# Shaping a minibinder against a DUF4262 protein

Let's begin with a histidine on the target, where an aromatic ring and an acidic side chain of our starting binder meet. The target is a DUF4262 domain-containing protein from Actinomycetes, and the binder is a 67-residue minibinder. Every structure and binding outcome here is computed, with no affinity measurement behind it.

Target sequence: MCFECENRDRSGFLDRLRGGVAARGWLVQGVERTGPYPSWAYTIGLSGYGLPELVVTGLPILAAGTLLNAMAAHVLHDSPPGPGDRIPLDDGRLLEVVELAEPSAHLVFAAALYGPEIRALQVVHADAKGRFPWSPDYRDGRAGQPVLGPRHAH

Starting binder: EFNFFTFSGFKEQIKILLEYLKGEVSDEIYEEIKKEIEELLKDEDIDPFDLSEKVHKIIKEKLKKEQ

A model of the two together, with the target as the first chain:
């Protein structure tokens, strides 16, 4: 049997997630795009350290994985960011943190491992002109980054 | 290093969630949840983030009634 076929088999999938988290500290779960809806990713395993899981939408899968792995490593060694915090990336882009309203609705495998009380933070990235999805001119009106919680009130 | 794991789509994740639920609720509540979710999954054009919110609401409401 191929490894990918076994990873999609219901009987062993959650056990493989548990094993991967135990071996690596966390995993990144990617979800490929569905028609016009963008790909996205989330972490599985930060809950085991008492930390929120991390989420990004609207990035290609490899870019999402790179970003979330770097942020997870950072969060394990420092405090996690709070909702509303702004984080500059090395490439000049800006992130703003949003707490998910219903993490267990979206991070289904993290919720399966850790229960419905998980917390999650989405890192919402600005476009090339520094605009965020809650701005009506974000990406010149093209959308493409679903925000899974309310923007933090400042 | 990447610890990376992907699925081909959001509907696949929901089907795995259903199998997880099978042992967590009564058989009667499981079948009600399954029926409603399978109806939602027939919509090929549904926004997957809207789908996940609807699935979550169905499960949450059915678990409340069992209590």
């Amino acid at each position: 049997m191929c490894f990918e076929c076994e990873n999609r088999d219901r009987s062993g999938f959650l056990d493989r997630l548990r094993g991967g988290v135990a071996a690596r500290g966390w995993l990144v779960q990617g979800v490929e795009r569905t028609g016009p809806y963008p790909s996205w990713a989330y972490t599985i395993g930060l809950s085991g350290y008492g930390l929120p899981e991390l989420v990004v939408t609207g990035l290609p899968i490899l870019a999402a994985g790179t970003l979330l792995n770097a942020m997870a490593a950072h969060v394990l060694h420092d405090s996690p960011p709070g909702p509303g915090d702004r984080i500059p990336l090395d490439d000049g882009r800006l992130l703003e943190v949003v707490e998910l309203a219903e993490p267990s609705a979206h991070l289904v495998f993290a919720a399966a491992l850790y229960g419905p009380e998980i917390r999650a933070l989405q890192v919402v990235h600005a476009d090339a002109k520094g605009r965020f999805p809650w701005s009506p001119d974000y990406r010149d009106g093209r959308a493409g980054q679903p925000v899974l919680g309310p923007r933090h009130a400042h | 290093e990447f610890n990376f794991f992907t699925f081909s789509g959001f509907k696949e994740q929901i089907k795995i969630l259903l199998e997880y639920l099978k042992g967590e609720v009564s058989d009667e509540i499981y079948e009600e949840i399954k029926k409603e979710i399978e109806e939602l999954l027939k919509d090929e054009d549904i926004d997957p983030f809207d789908l996940s919110e609807k699935v979550h609401k169905i499960i949450k409401e059915k678990l409340k009634k069992e209590q």

That histidine is target H106, and the binder's third helix lies against it. The first helix covers target F13 and F109, while the N-terminal loop pairs its backbone with target V28. Each step makes substitutions in the best binder so far, which we call the reference.

## 1. Positions 45 and 49

We change D to L at position 45, a loop residue grazing target Y37, and F to I at position 49, whose ring reaches from the third helix to target W40, H106, P146 and L148. The pair is predicted to diminish binding, so we keep the starting design. No reliable pose emerges, but isoleucine may fill the ring's space poorly.

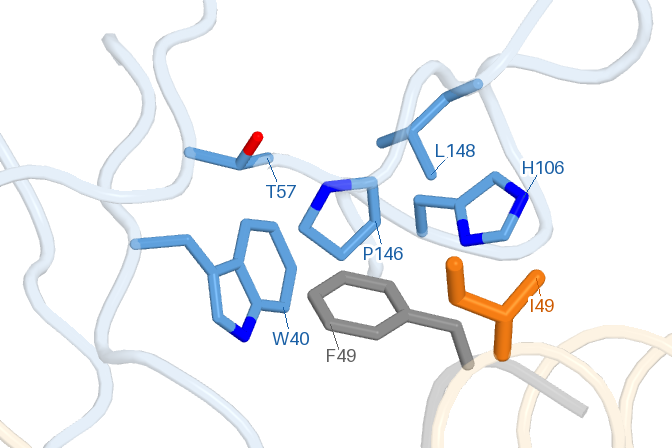
F to I at position 49 near target W40 and H106, with the old side chain gray, the new one orange and target residues blue. Throughout, dashed lines are the polar contacts of just the one model drawn; some don't hold up in repeat predictions, and the text doesn't count them.

## 2. Positions 1 and 3

Next come E to K at position 1, which has no steady partner, and N to I at position 3, which touches target R24 and hydrogen-bonds to the backbones of W26 and V28. Predicted binding is about the same, and the reference stands. Binder I3 loses the bond to target W26 but meets L27, perhaps an even trade, while binder K1 only brushes the surface.

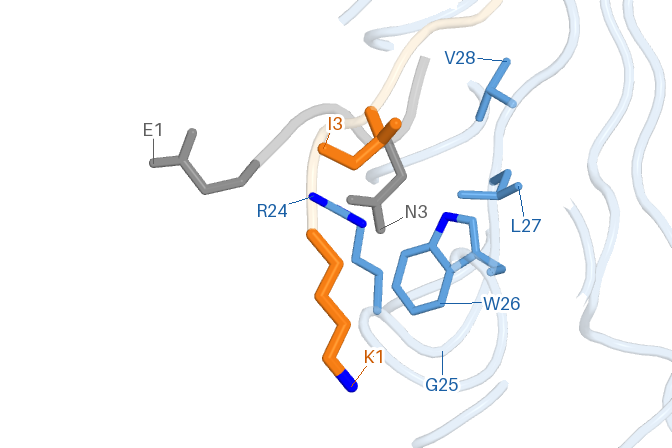
N to I at position 3 and E to K at position 1, with target R24 through V28.

## 3. Positions 52 and 56

On the third helix, we change S to N at position 52 and H to D at position 56. The serine skims target A105 and H106; the histidine bonds to target E102 and rests on S104 and A105. This is a better predicted binder, and both substitutions enter the reference.

Binder N52 now lies against target H106 and hydrogen-bonds to it. Binder D56 keeps contact with target A105 but brings a like charge near E102. The asparagine's extra reach is a plausible explanation, though this step cannot divide the credit.

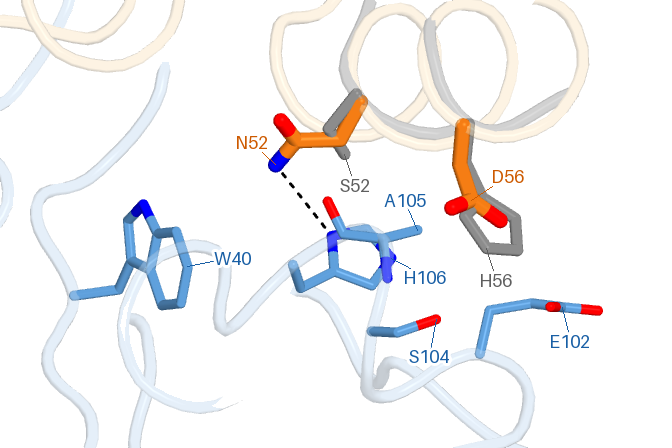
S to N at position 52 and H to D at position 56, with target E102, A105 and H106.

## 4. Position 16

In the first helix, we change I to D at position 16, which leans on target F109. The variant is expected to be a much weaker binder and has no dependable pose. Burying a carboxylate against an aromatic surface probably strips it of water with little in return.

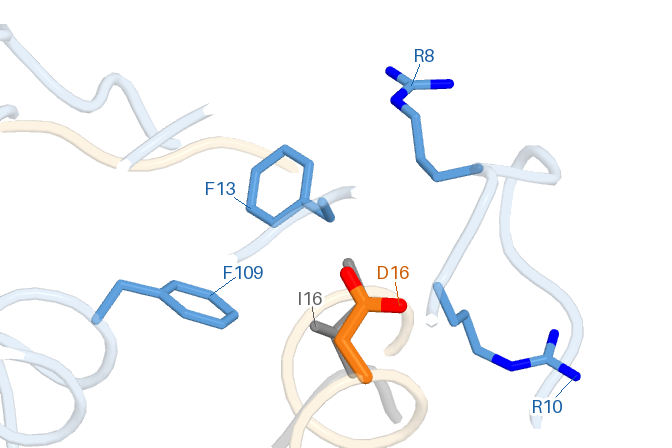
I to D at position 16, laid onto the earlier pose, near target F13 and F109.

## 5. Position 7

Now take F to Y at position 7, a loop residue touching target F13, Q29 and F109 and pairing with the backbone of G30 and E32. Predicted binding hardly changes, so we keep phenylalanine. The pose shifts and the tyrosine settles against target E32 and I61, suggesting that this loop has more than one workable arrangement.

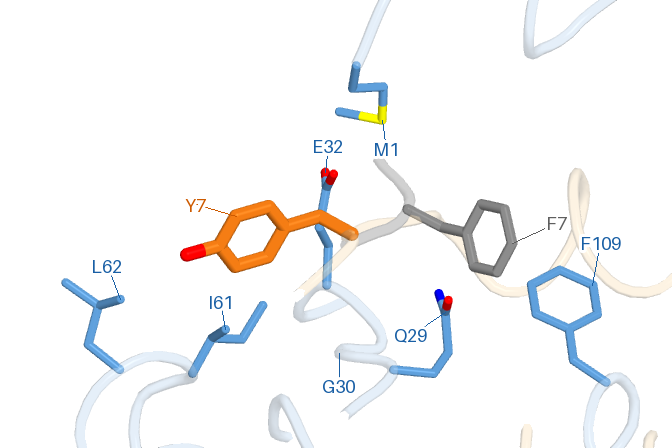
F to Y at position 7, with target Q29, E32, I61 and F109.

## 6. Position 11

We change K to Q at position 11, a first-helix residue with no lasting target contact. The variant is expected to bind about as well, and the reference stays. Glutamine finds no partner either, as might be expected when one exposed polar residue replaces another.

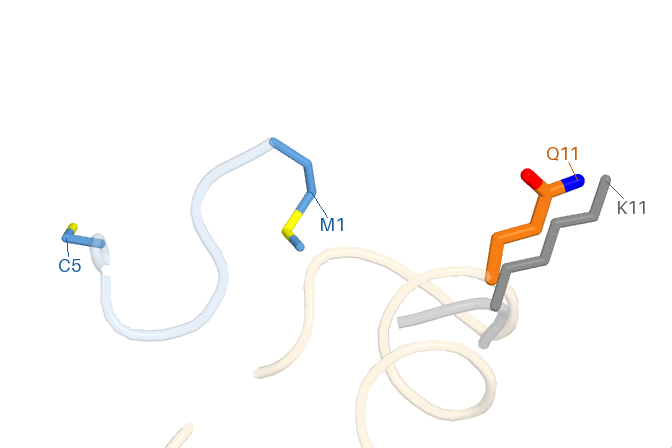
K to Q at position 11, with target M1 and C5.

## 7. Positions 49 and 52

Here we have F to E at position 49, in the pocket around target W40, and N to S at position 52, which bonds to target H106. Together they are predicted to diminish binding sharply, and the binder cannot be placed reliably. A charge in a largely nonpolar pocket is a likely cost, and losing the asparagine may add to it.

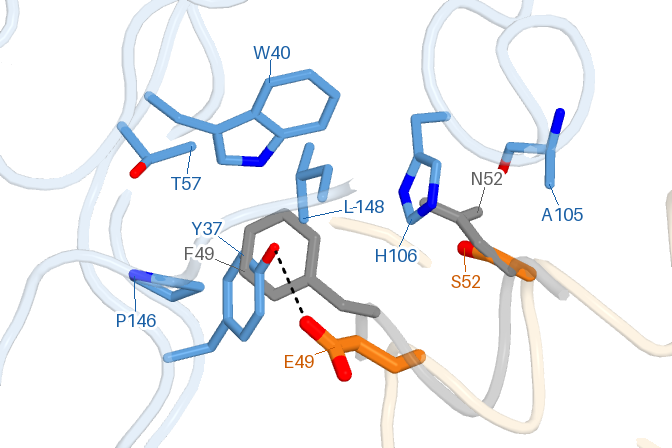
F to E at position 49 and N to S at position 52, with target W40, H106 and L148.

## 8. Position 53

Consider E to D at position 53, where the glutamate lies along target H106 and hydrogen-bonds to it. The result is a far poorer predicted binder, with no trustworthy pose. The charge is unchanged, so side-chain length or aspartate's lower helix propensity probably matters.

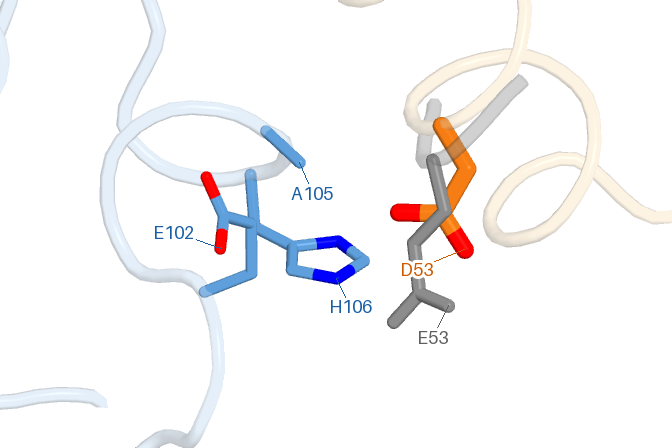
E to D at position 53, with target E102, A105 and H106.

## 9. Positions 41 and 56

We change L to H at position 41, on the second helix without a steady target contact, and D to R at position 56, beside target A105 and E102. This design is predicted to bind worse. Binder R56 removes the like-charge pairing and bonds to target S104, so those contacts don't explain the loss. Binder H41 stays off the target but might unsettle the binder's fold.

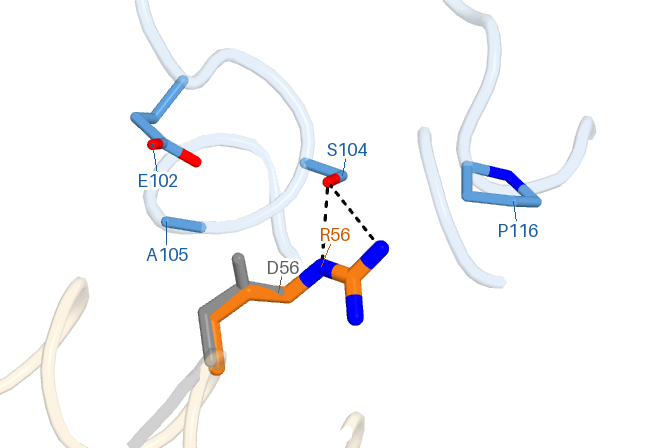
D to R at position 56, with target E102, S104 and A105.

## 10. Position 49

The substitution is F to N at position 49, whose ring sits among target W40, H106, P146 and L148. We get a much weaker predicted binder, with no reliable placement. This time the position is isolated, and a small polar amide apparently cannot replace a broad hydrophobic ring.

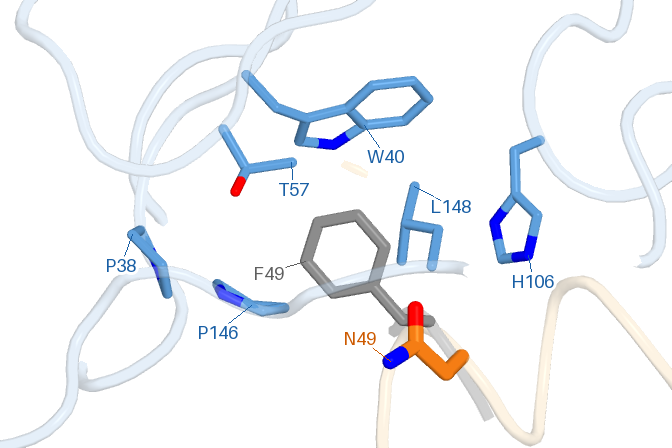
F to N at position 49, with target W40, H106, P146 and L148.

## 11. Position 13

We change Q to I at position 13, which in the reference only brushes target V31, W40, Y42, H106, V108 and F109. The variant is predicted to bind far worse, and its pose is uncertain. Such light contacts explain little, but this glutamine bonds to target Y42 in the starting design, so the spot may need a flexible polar side chain.

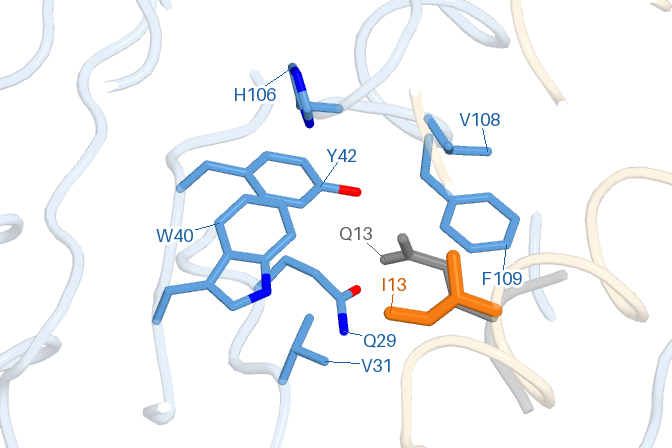
Q to I at position 13, laid onto the earlier pose, with target Y42, V108 and F109.

## 12. Position 11

Now we try K to L at position 11, where lysine has no steady target partner. This is expected to be a weaker binder. Leucine makes no steady contact either, so the interface offers no explanation. Since glutamine is tolerated, the position may simply prefer polar residues.

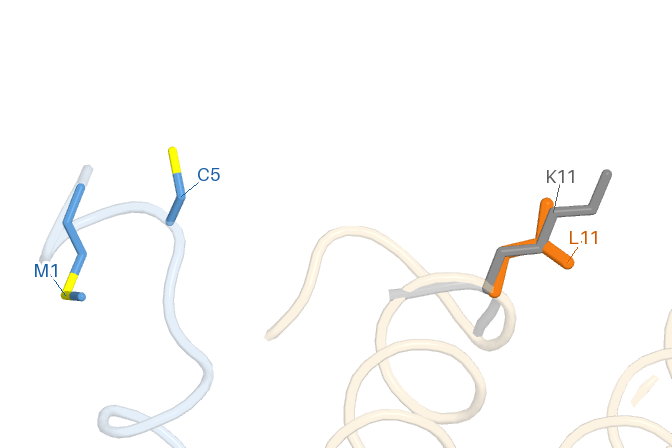
K to L at position 11, with target M1 and C5.

## 13. Positions 47 and 53

We combine D to S at position 47, a loop residue against target Y37, with E to D at position 53, a partner of target H106. The combination is predicted to diminish binding. Binder S47 still meets target Y37, but binder D53 merely grazes target A105, and neither it nor binder N52 bonds to the histidine. That supports the argument about reach, though it is unclear why the loss is milder than in step 8.

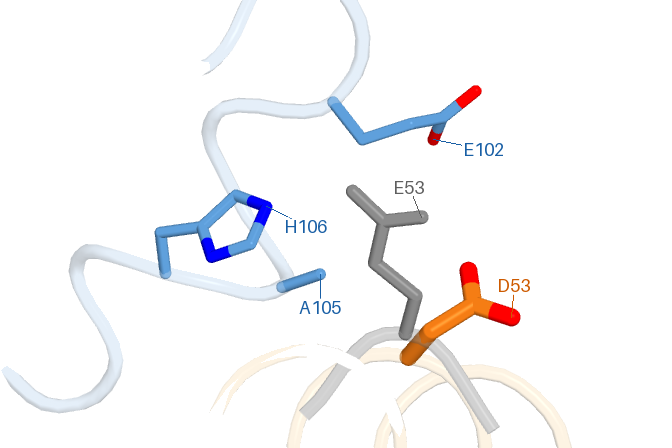
E to D at position 53, with target E102, A105 and H106.

## 14. Positions 49 and 60

We change F to H at position 49, in the target's W40 pocket, and K to E at position 60, which forms a salt bridge with target E102. The design is a much poorer predicted binder and lacks a credible pose. Either the smaller, more polar ring or repulsion replacing the salt bridge could be responsible.

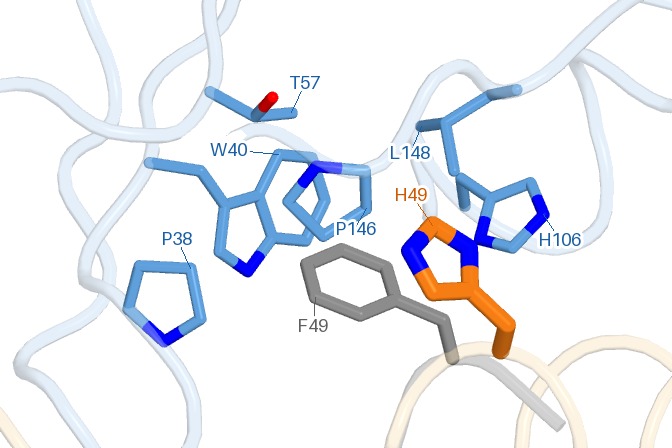
F to H at position 49, laid onto the earlier pose, with target W40, H106 and L148.

## 15. Position 56

Take D to Q at position 56, which rests on target A105 near the acidic E102. This substitution is predicted to diminish binding greatly, leaving no dependable pose. Both glutamine and arginine remove an apparent repulsion, yet neither variant benefits. The contacts don't tell us why.

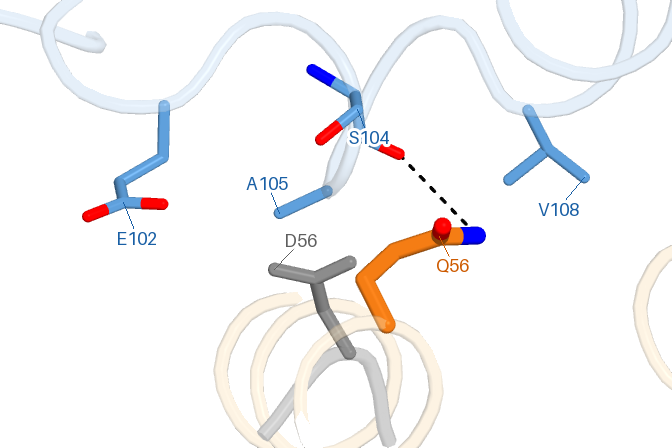
D to Q at position 56, with target E102, S104 and A105.

## 16. Position 17

On the first helix, we change L to K at position 17, which sits against target V108. This is predicted to boost binding greatly, and the variant becomes the reference. Binder K17 hydrogen-bonds to the backbone of target S104, probably because its long chain can deliver an amine to a carbonyl. The binder's loop also adjusts, with N3 gaining bonds to target W26 and N69 and F5 losing one to target G30, so the benefit may not be purely local.

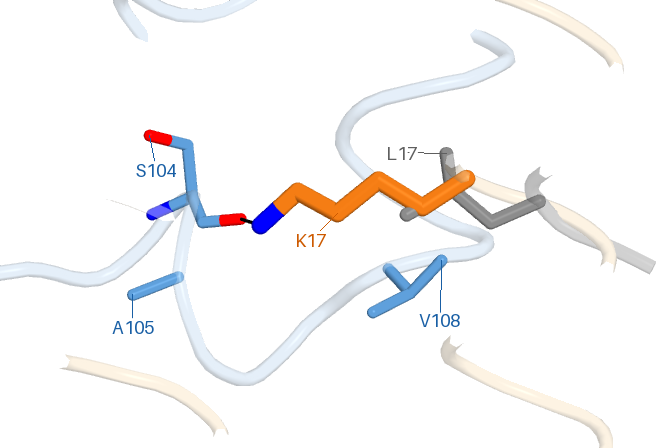
L to K at position 17, with target S104, A105 and V108.

## 17. Positions 8 and 47

We change S to K at position 8, which bonds to target Q29 and the backbone of G30 and E32, and D to E at position 47, against target Y37. The variant is expected to be a far weaker binder. Binder E47 keeps its contact, but binder K8 moves to target E4, and binder T6 loses its bonds to target Q29. Disrupted loop pairing is a likely cause, although neither substitution is tested alone.

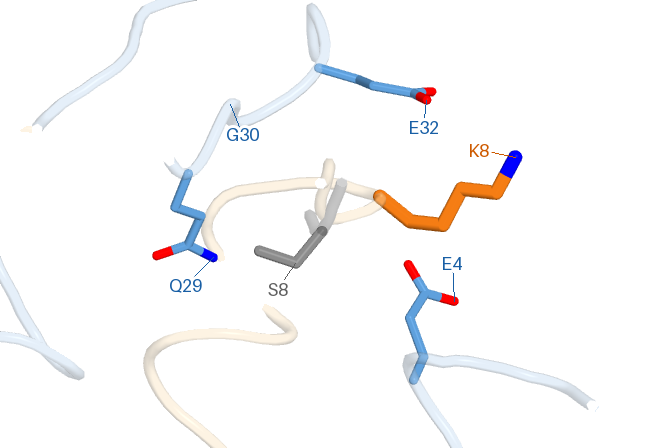
S to K at position 8, with target E4, Q29, G30 and E32.

## What this target wants

The best design comes from step 16 and is predicted to bind far better than the start. It carries S to N at position 52, H to D at position 56 and L to K at position 17.

Final binder: EFNFFTFSGFKEQIKIKLEYLKGEVSDEIYEEIKKEIEELLKDEDIDPFDLNEKVDKIIKEKLKKEQ

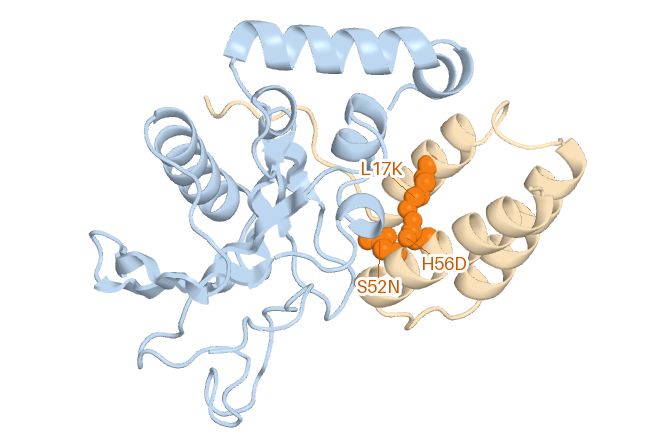
The final complex, with the target pale blue, the binder pale orange and side chains that differ from the start as orange spheres.

On the binder's third helix, the predictions favor a large hydrophobic ring, F49, in the target's W40 pocket, and polar side chains long enough to bond to target H106, namely N52 and E53. Binder D56 is favored despite its acidic neighbor, target E102, which pairs with binder K60. On the first helix, they favor hydrophobic I16 against target F109, polar Q13 toward target Y42, and K17 reaching the backbone of target S104. The binder's loop pairs with target V28, G30 and E32, tolerating some change at positions 3 and 7.

The predictions argue against replacing binder F49, shortening E53, putting an acid at position 16, or placing hydrophobic residues at positions 11 and 13. More tentatively, because these changes come in pairs, they also disfavor a long charged residue at position 8 and a charge reversal at position 60.